How do you grip a surface that mixes exposed backbone, aromatic rings and charged side chains? Backbone needs hydrogen-bond partners in the right geometry, rings offer packing, and any charge we bury must be compensated for the water it loses. That is the problem posed by our target, an RlpA-like protein containing a double-psi beta-barrel domain, from Steinernema.

Here is the target sequence: MFTFLCGVHIEQEQDGDFTYYNDAGFGACGDPIDAATEDLVAVSYEWFSTDEFPNPNNDPVCKNVCVTVSYGGKSITVPVKDKCPSCNKHHLDLSQSAFQQLADLDVGHVYGAKFTFVYCYKNV

And here is our starting design, a 67-residue minibinder: RQVRDPELVARLIARAAPKYRAYAARRARRGRGPQARQYPVEYRGRSYTVYFDAPLGRLRIDVFLND

This is the structural model for those sequences.
Amino acid sequence: MFTFLCGVHIEQEQDGDFTYYNDAGFGACGDPIDAATEDLVAVSYEWFSTDEFPNPNNDPVCKNVCVTVSYGGKSITVPVKDKCPSCNKHHLDLSQSAFQQLADLDVGHVYGAKFTFVYCYKNV
Amino acid sequence: RQVRDPELVARLIARAAPKYRAYAARRARRGRGPQARQYPVEYRGRSYTVYFDAPLGRLRIDVFLND
Repeated sequence: MFTFLCGVHIEQEQDGDFTYYNDAGFGACGDPIDAATEDLVAVSYEWFSTDEFPNPNNDPVCKNVCVTVSYGGKSITVPVKDKCPSCNKHHLDLSQSAFQQLADLDVGHVYGAKFTFVYCYKNV
Repeated sequence: RQVRDPELVARLIARAAPKYRAYAARRARRGRGPQARQYPVEYRGRSYTVYFDAPLGRLRIDVFLND
């Protein structure tokens, strides 16, 4: 049973690929972030509903939404904190700390992964 | 609340734009485009947020009043 939340398909597994980044700043979802040390993900601009939520801080994709990423028999779950305007919807840009849990940084770009949007807290 | 006054918007963007350009330049040196970023700006006793975003490679800048 899939639940729709403003353009994202909670618990629907998808094929994807991922890279990493390590910069800092105020992320698109409104929180201060440091992608070098904090587990988080920047998701494609295609998952944001910009016409309905012009201020991304208010976009439902930023609210209690995490991504579970599976690769090589490993799985991690990280919060959506940022927006990747250069990514298509299958491409995740993970924080460096999150990427390192799934693959060596020297790989740079990992293909053949799976990911699923999930609520970070079940009481939603 | 989105700010729509063109003169105020221009002034607030001018305050934040150098930070965004420096960030975008650092990303470009690594062969990468920037993530979307926001910058707080204080102006005449009020707090604003200036958002920079480049979906499909087209820069969009929006300004919001922080209450």

None of these binders has been made or assayed, and every structure and effect on binding is a prediction.

At the outset, the binder's first helix meets target Asp23, a loop runs past target Asp93 and Lys83, and the first strand pairs with the backbone of target Phe26. The other strands and the loop between them reach target Tyr45 and the stretch from Pro54 to Pro56. Each variant is built on, and compared with, the best design so far, which I'll call the incumbent. Substitutions always refer to the binder.

We begin with R32I and A36L, and predicted binding is reduced. In the binder's loop, Arg32 has a salt bridge to target Asp93 and a hydrogen bond to the backbone of target Tyr20, and isoleucine keeps neither. Leu36 retains alanine's contacts with target Lys83 and reaches Ala28 and Pro56 too, while binder Tyr51 loses its packing on that alanine. Either substitution could be responsible.

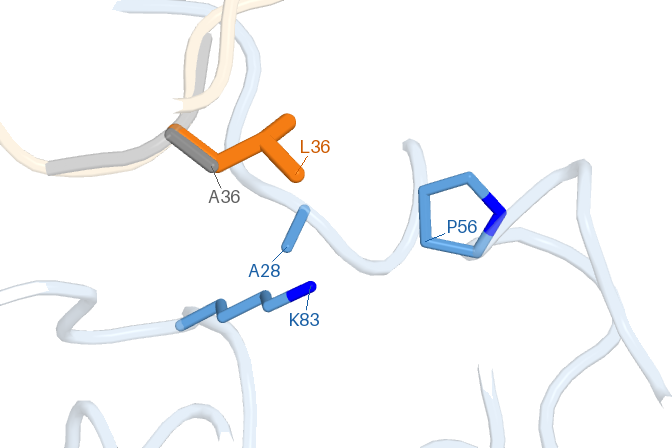
A36L beside target Ala28, Pro56 and Lys83, with the old side chain in gray, the new in orange and target residues in blue. Here and below, any dashes link polar atoms that lie close in one sampled model; only those that persist from model to model count as bonds in the text.

Q38N, in the first strand, leaves predicted binding essentially unchanged. The shorter amide keeps the backbone pairing and packing with target Phe26 and the hydrogen bond to the Gly27 backbone. It gives up a bond to target Asn57, apparently at little net cost. We stay with the starting design.

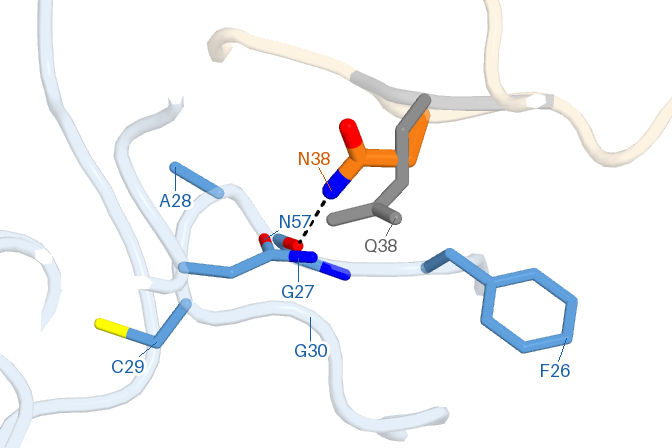
Q38N beside target Phe26, Gly27 and Asn57.

Y51R is predicted to destabilize the complex severely. Tyr51, in the binder's second strand, packs against target Ala28 and Pro56 and hydrogen-bonds to the alanine's backbone. With arginine, no reliable binding arrangement emerges. I would infer that a flexible, charged chain is a poor replacement for a flat ring on this nonpolar patch.

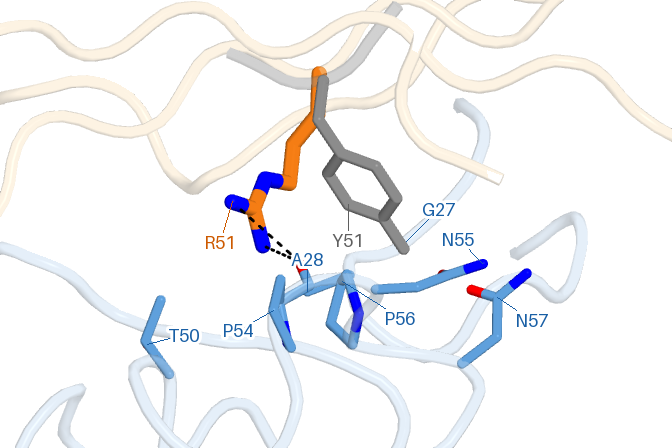
Y51R beside target Ala28 and Pro56.

With P55S, predicted binding is improved. This loop position rests against target Tyr45 both before and after. Elsewhere, binder Tyr51 gains a hydrogen bond to target Lys83, and binder Gln38 loses its packing on target Phe26. The local contact doesn't explain the gain, though releasing proline's backbone constraint may let the loop settle. This becomes the incumbent.

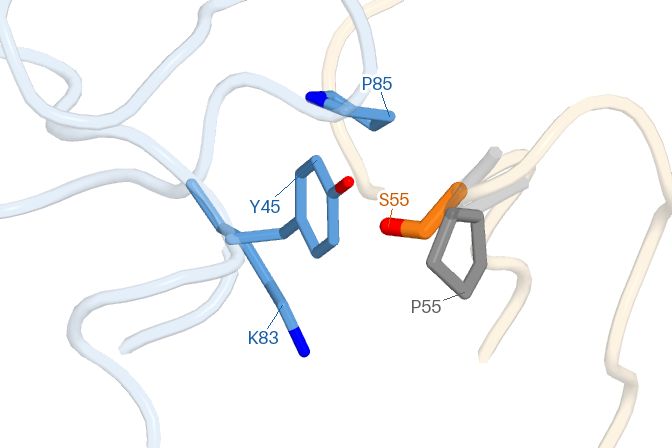
P55S beside target Tyr45, Lys83 and Pro85.

Next come Q38N and L56E together, a pair predicted to stabilize the complex. Asn38 keeps the pairing with target Phe26 and bonds to the Gly27 backbone, where this incumbent's glutamine bonds to the Ala28 backbone and Asn57. Glu56 lies against target Tyr45 just as leucine does. The earlier neutral result for Q38N points toward L56E, but the background has changed, so credit is uncertain. Both are carried forward.

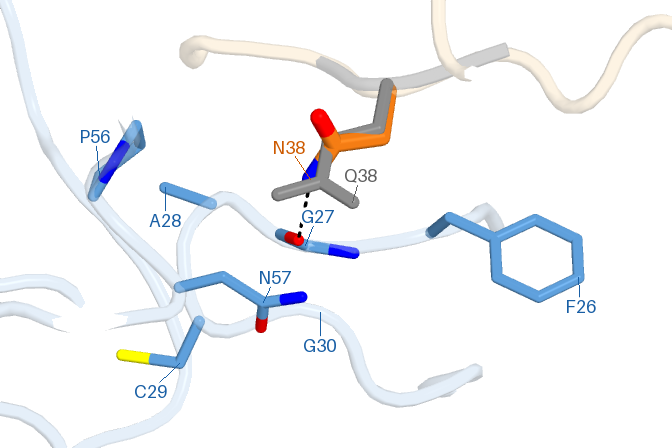
Q38N beside target Phe26, Gly27, Ala28 and Asn57.

Combining R32S with P34F sharply reduces predicted binding. Serine is too short to reproduce arginine's links to target Tyr20 and Asp93, and phenylalanine replaces a loop proline that only grazes target Pro85. The model cannot place this binder with confidence, so we can't separate lost polar contacts from a change in loop shape.

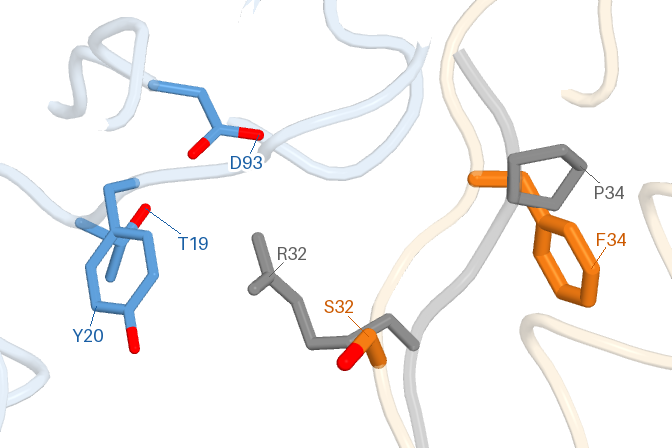
R32S and P34F, with target Thr19, Tyr20 and Asp93.

For A36F with A54L, the prediction is strong destabilization. Phe36 keeps alanine's hold on target Lys83 and adds packing against Gly27, Ala28, Pro56 and Pro85, while loop position 54 still only brushes that last proline. But binder Tyr51 loses target Ala28, as it did alongside Leu36, and binder Ser55 loses target Pro85. Perhaps the extra bulk crowds its neighbors, although neither substitution is isolated.

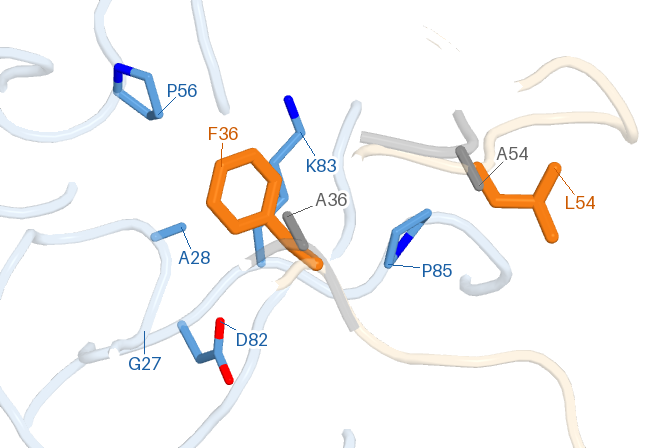
A36F and A54L, with target Ala28, Pro56, Lys83 and Pro85.

Now take Y23A with R32Q, where predicted binding is greatly reduced. Tyr23, on the binder's first helix, packs against target Asp23 and hydrogen-bonds to it. Alanine removes that ring and hydroxyl, while glutamine removes the charge facing target Asp93. No dependable bound structure results, and the blame could fall on either.

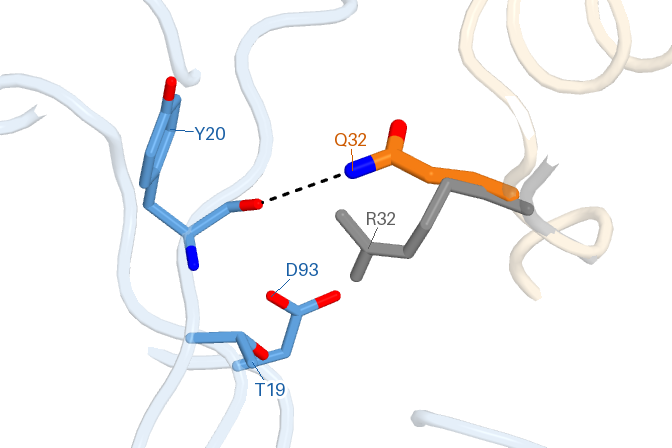
R32Q beside target Thr19, Tyr20 and Asp93.

R27M, on the same helix, is predicted to destabilize the complex. Arginine forms a salt bridge with target Asp23, whereas methionine hardly reaches it. Binder Arg37 picks up a bridge to that aspartate, evidently without making up the difference. This acidic spot seems to prefer a positive partner on the helix.

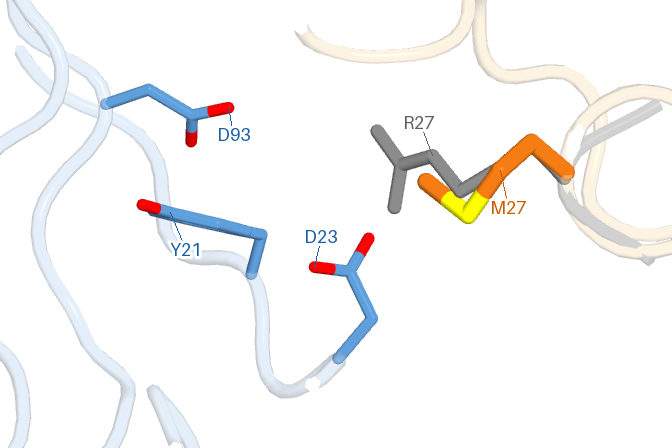
R27M beside target Tyr21, Asp23 and Asp93.

What about S55V? Predicted binding is markedly reduced. Valine packs against target Tyr45 and Pro85 just as serine does, and binder Glu56 even gains a hydrogen bond to the tyrosine, so the contacts offer no explanation. Since serine also outperforms proline, the loop may prefer a small, polar residue with more backbone freedom.

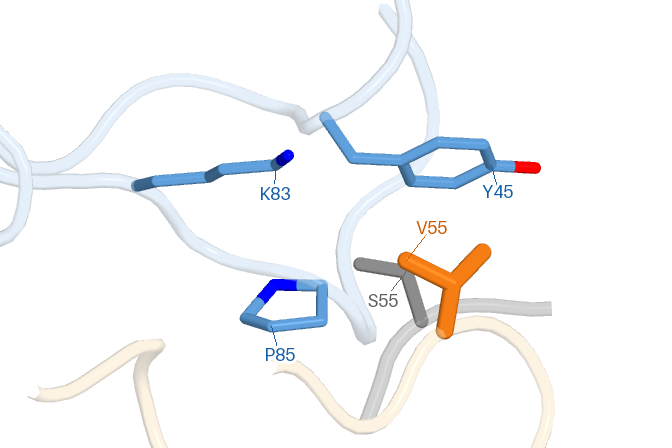
S55V beside target Tyr45, Lys83 and Pro85.

F64Q, in the third strand, is predicted to stabilize the complex. Phenylalanine packs on target Pro54 and Asn55. Glutamine lets go of the proline, keeps Asn55 and adds a hydrogen bond to target Asn57. Binder Asn38 also gains bonds to target Asn55 and the Ala28 backbone. An amide plausibly suits this asparagine-rich loop better than a ring does, and we have a new incumbent.

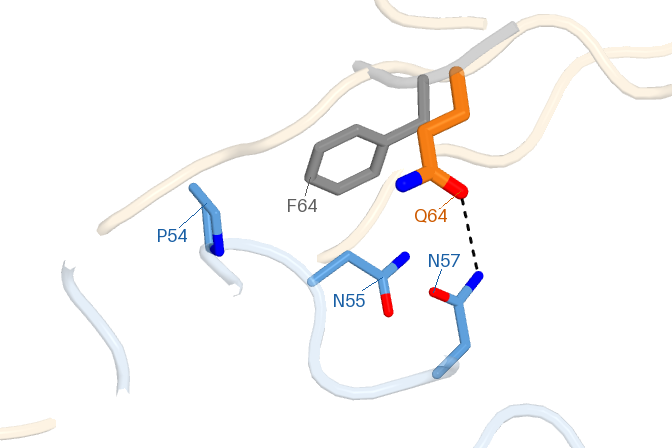
F64Q beside target Pro54, Asn55 and Asn57.

With N38F, predicted binding is heavily reduced. The backbone pairing with target Phe26 survives, and the ring packs on Gly27, Ala28 and Pro56. Gone, however, are asparagine's hydrogen bonds to target Asn55 and the Gly27 and Ala28 backbone, and binder Tyr51 loses part of its packing. Covering polar groups without offering them partners is a likely cost.

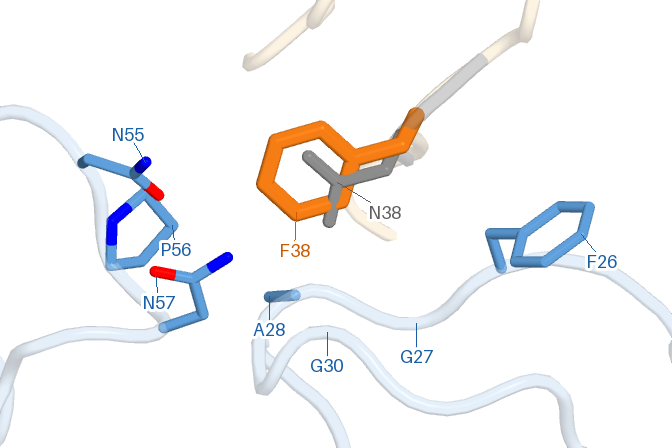
N38F beside target Phe26, Gly27, Ala28, Asn55 and Pro56.

Y51S brings a large predicted destabilization. In this incumbent, the tyrosine spreads across target Ala28, Pro54, Asn55 and Pro56. Serine offers a hydroxyl but almost none of that surface, and the binder's placement becomes uncertain. Together with the arginine result, this suggests that the ring itself matters.

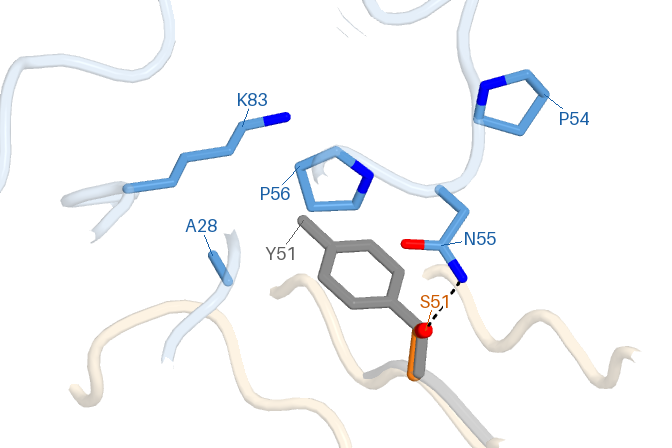
Y51S beside target Ala28, Pro54, Asn55 and Pro56.

P40H makes no appreciable difference to predicted binding. Proline, in the binder's first strand, packs against target Phe26, and histidine does the same. The contact apparently doesn't depend on proline's particular shape, and the incumbent stands.

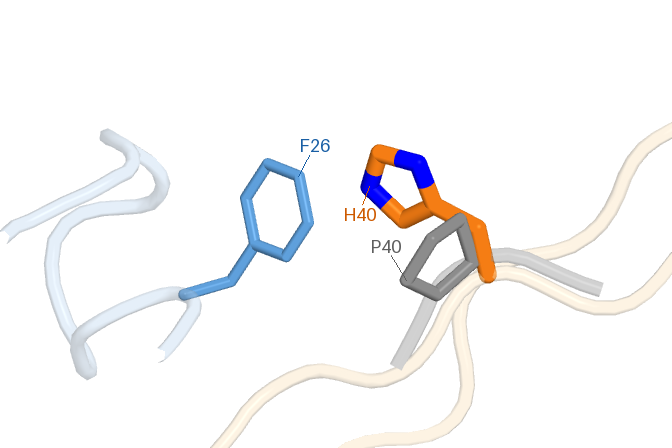
P40H beside target Phe26.

Pair P40F with R60N, and predicted binding is about unchanged. Phenylalanine also packs on target Phe26, while Asn60, in the third strand, loses arginine's contact with target Thr50. Both positions look tolerant, though opposing effects could be cancelling. Neither substitution is kept.

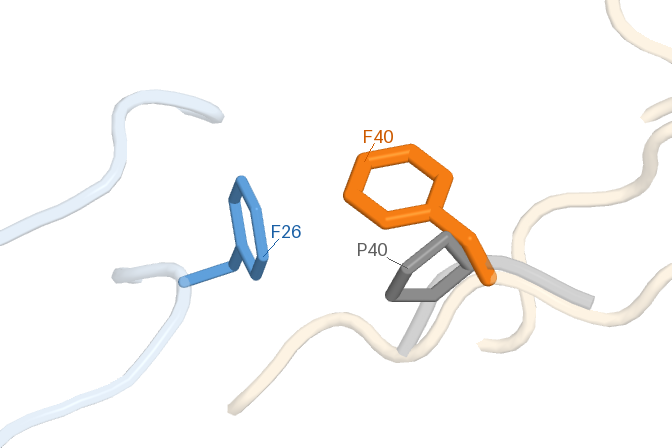
P40F beside target Phe26.

N38G is predicted to destabilize the complex substantially. Glycine remains only marginally in touch with target Phe26, losing the backbone pairing as well as the bonds to Gly27, Ala28 and Asn55. Its flexibility probably loosens the strand. So both removing the side chain and making it aromatic fare poorly, where either amide is accommodated.

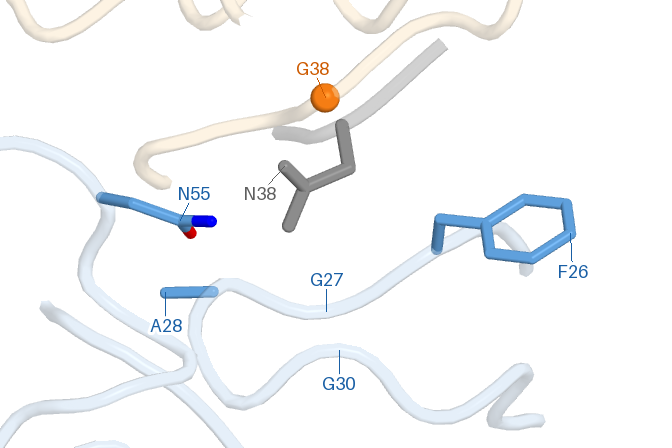
N38G beside target Phe26, Gly27, Ala28 and Asn55.

Under R32K, predicted binding is effectively unchanged. Lysine holds neither arginine's salt bridge to target Asp93 nor its bond to the Tyr20 backbone, so those specific contacts appear dispensable. Positive charge near an acidic surface may be enough, but every uncharged replacement here came with another substitution, which leaves that idea unproven. The incumbent keeps arginine.

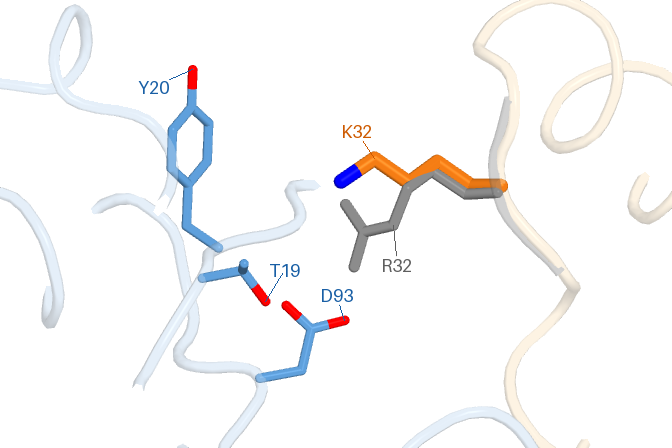
R32K beside target Thr19, Tyr20 and Asp93.

A36S with D53N leaves predicted binding far reduced. Both binder positions engage target Lys83: Ala36 through packing and a backbone hydrogen bond, and Asp53, in the second strand, through packing and a salt bridge. The variant yields no convincing bound arrangement. Neutralizing the lysine's partner is a plausible cause, but the new hydroxyl at 36 could contribute.

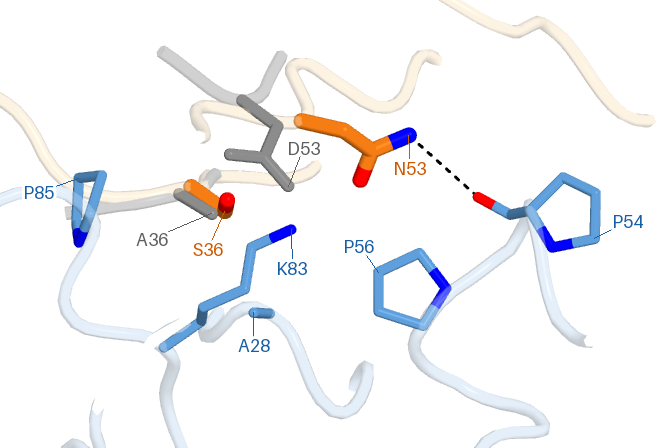
A36S and D53N, with target Ala28, Pro56, Lys83 and Pro85.

Then we have Q35H with R37L, predicted to destabilize the complex strongly. In the loop, His35 preserves much of glutamine's role, packing on target Tyr21 and Cys84 and bonding to Asp93. Leu37, at the start of the first strand, forfeits salt bridges to target Asp23 and Asp82 and merely skims Phe26 and Gly27. I suspect the lost charge, though the pair cannot settle that.

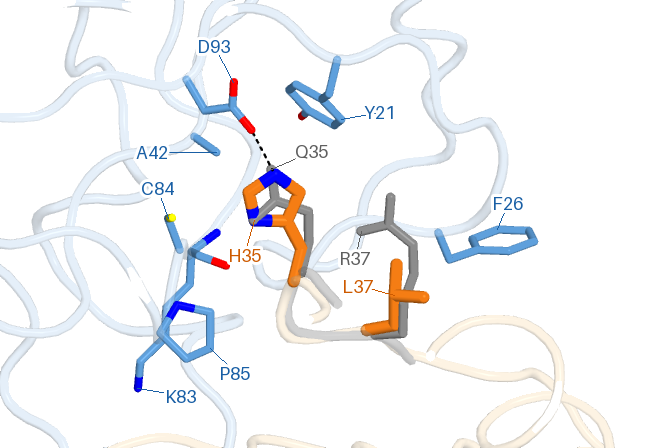
Q35H and R37L, with target Tyr21, Phe26, Cys84 and Asp93.

The best design overall is therefore the incumbent carrying Q38N, P55S, L56E and F64Q. Its predicted binding is greatly improved over the start, and its interface is modelled with confidence.

Here is its sequence: RQVRDPELVARLIARAAPKYRAYAARRARRGRGPQARNYPVEYRGRSYTVYFDASEGRLRIDVQLND

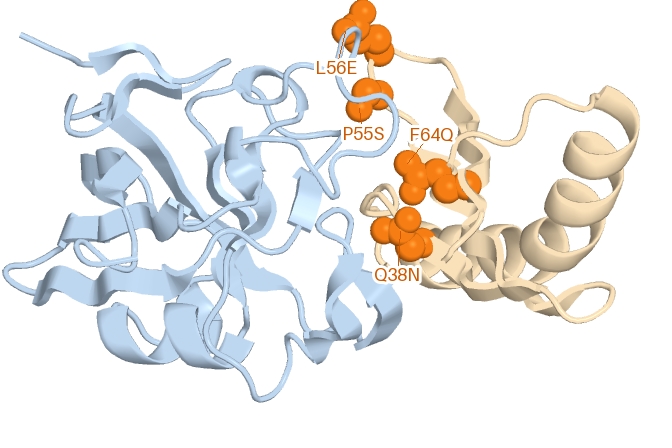
The whole final complex, with the target pale blue, the binder pale orange and side chains that differ from the start as orange spheres.

So what does this target want? The predictions favor a binder strand paired with target Phe26, with an amide at binder position 38 to bond to the neighboring backbone. They favor tyrosine at 51 to cover target Ala28 and Pro56, serine at 55 against target Tyr45, and glutamine at 64 facing target Asn55 and Asn57. Glutamate at 56 belongs to the favored combination, though it is never tried alone.

They also favor complementary charges, most clearly binder Arg27 opposite target Asp23. Evidence from paired substitutions supports, less firmly, binder Arg37 near target Asp23 and Asp82, binder Asp53 beside target Lys83, and keeping binder Tyr23 and a small Ala36. Binder position 32 accepts arginine or lysine, and position 40 accepts each of the rings tried.

What the predictions disfavor is losing the ring at 51, putting glycine or phenylalanine at 38, placing valine at 55, and trading charged partners for hydrocarbon. Above all, be wary of adding bulk for the sake of contact: here, a side chain can touch more of the target while predicted binding gets worse.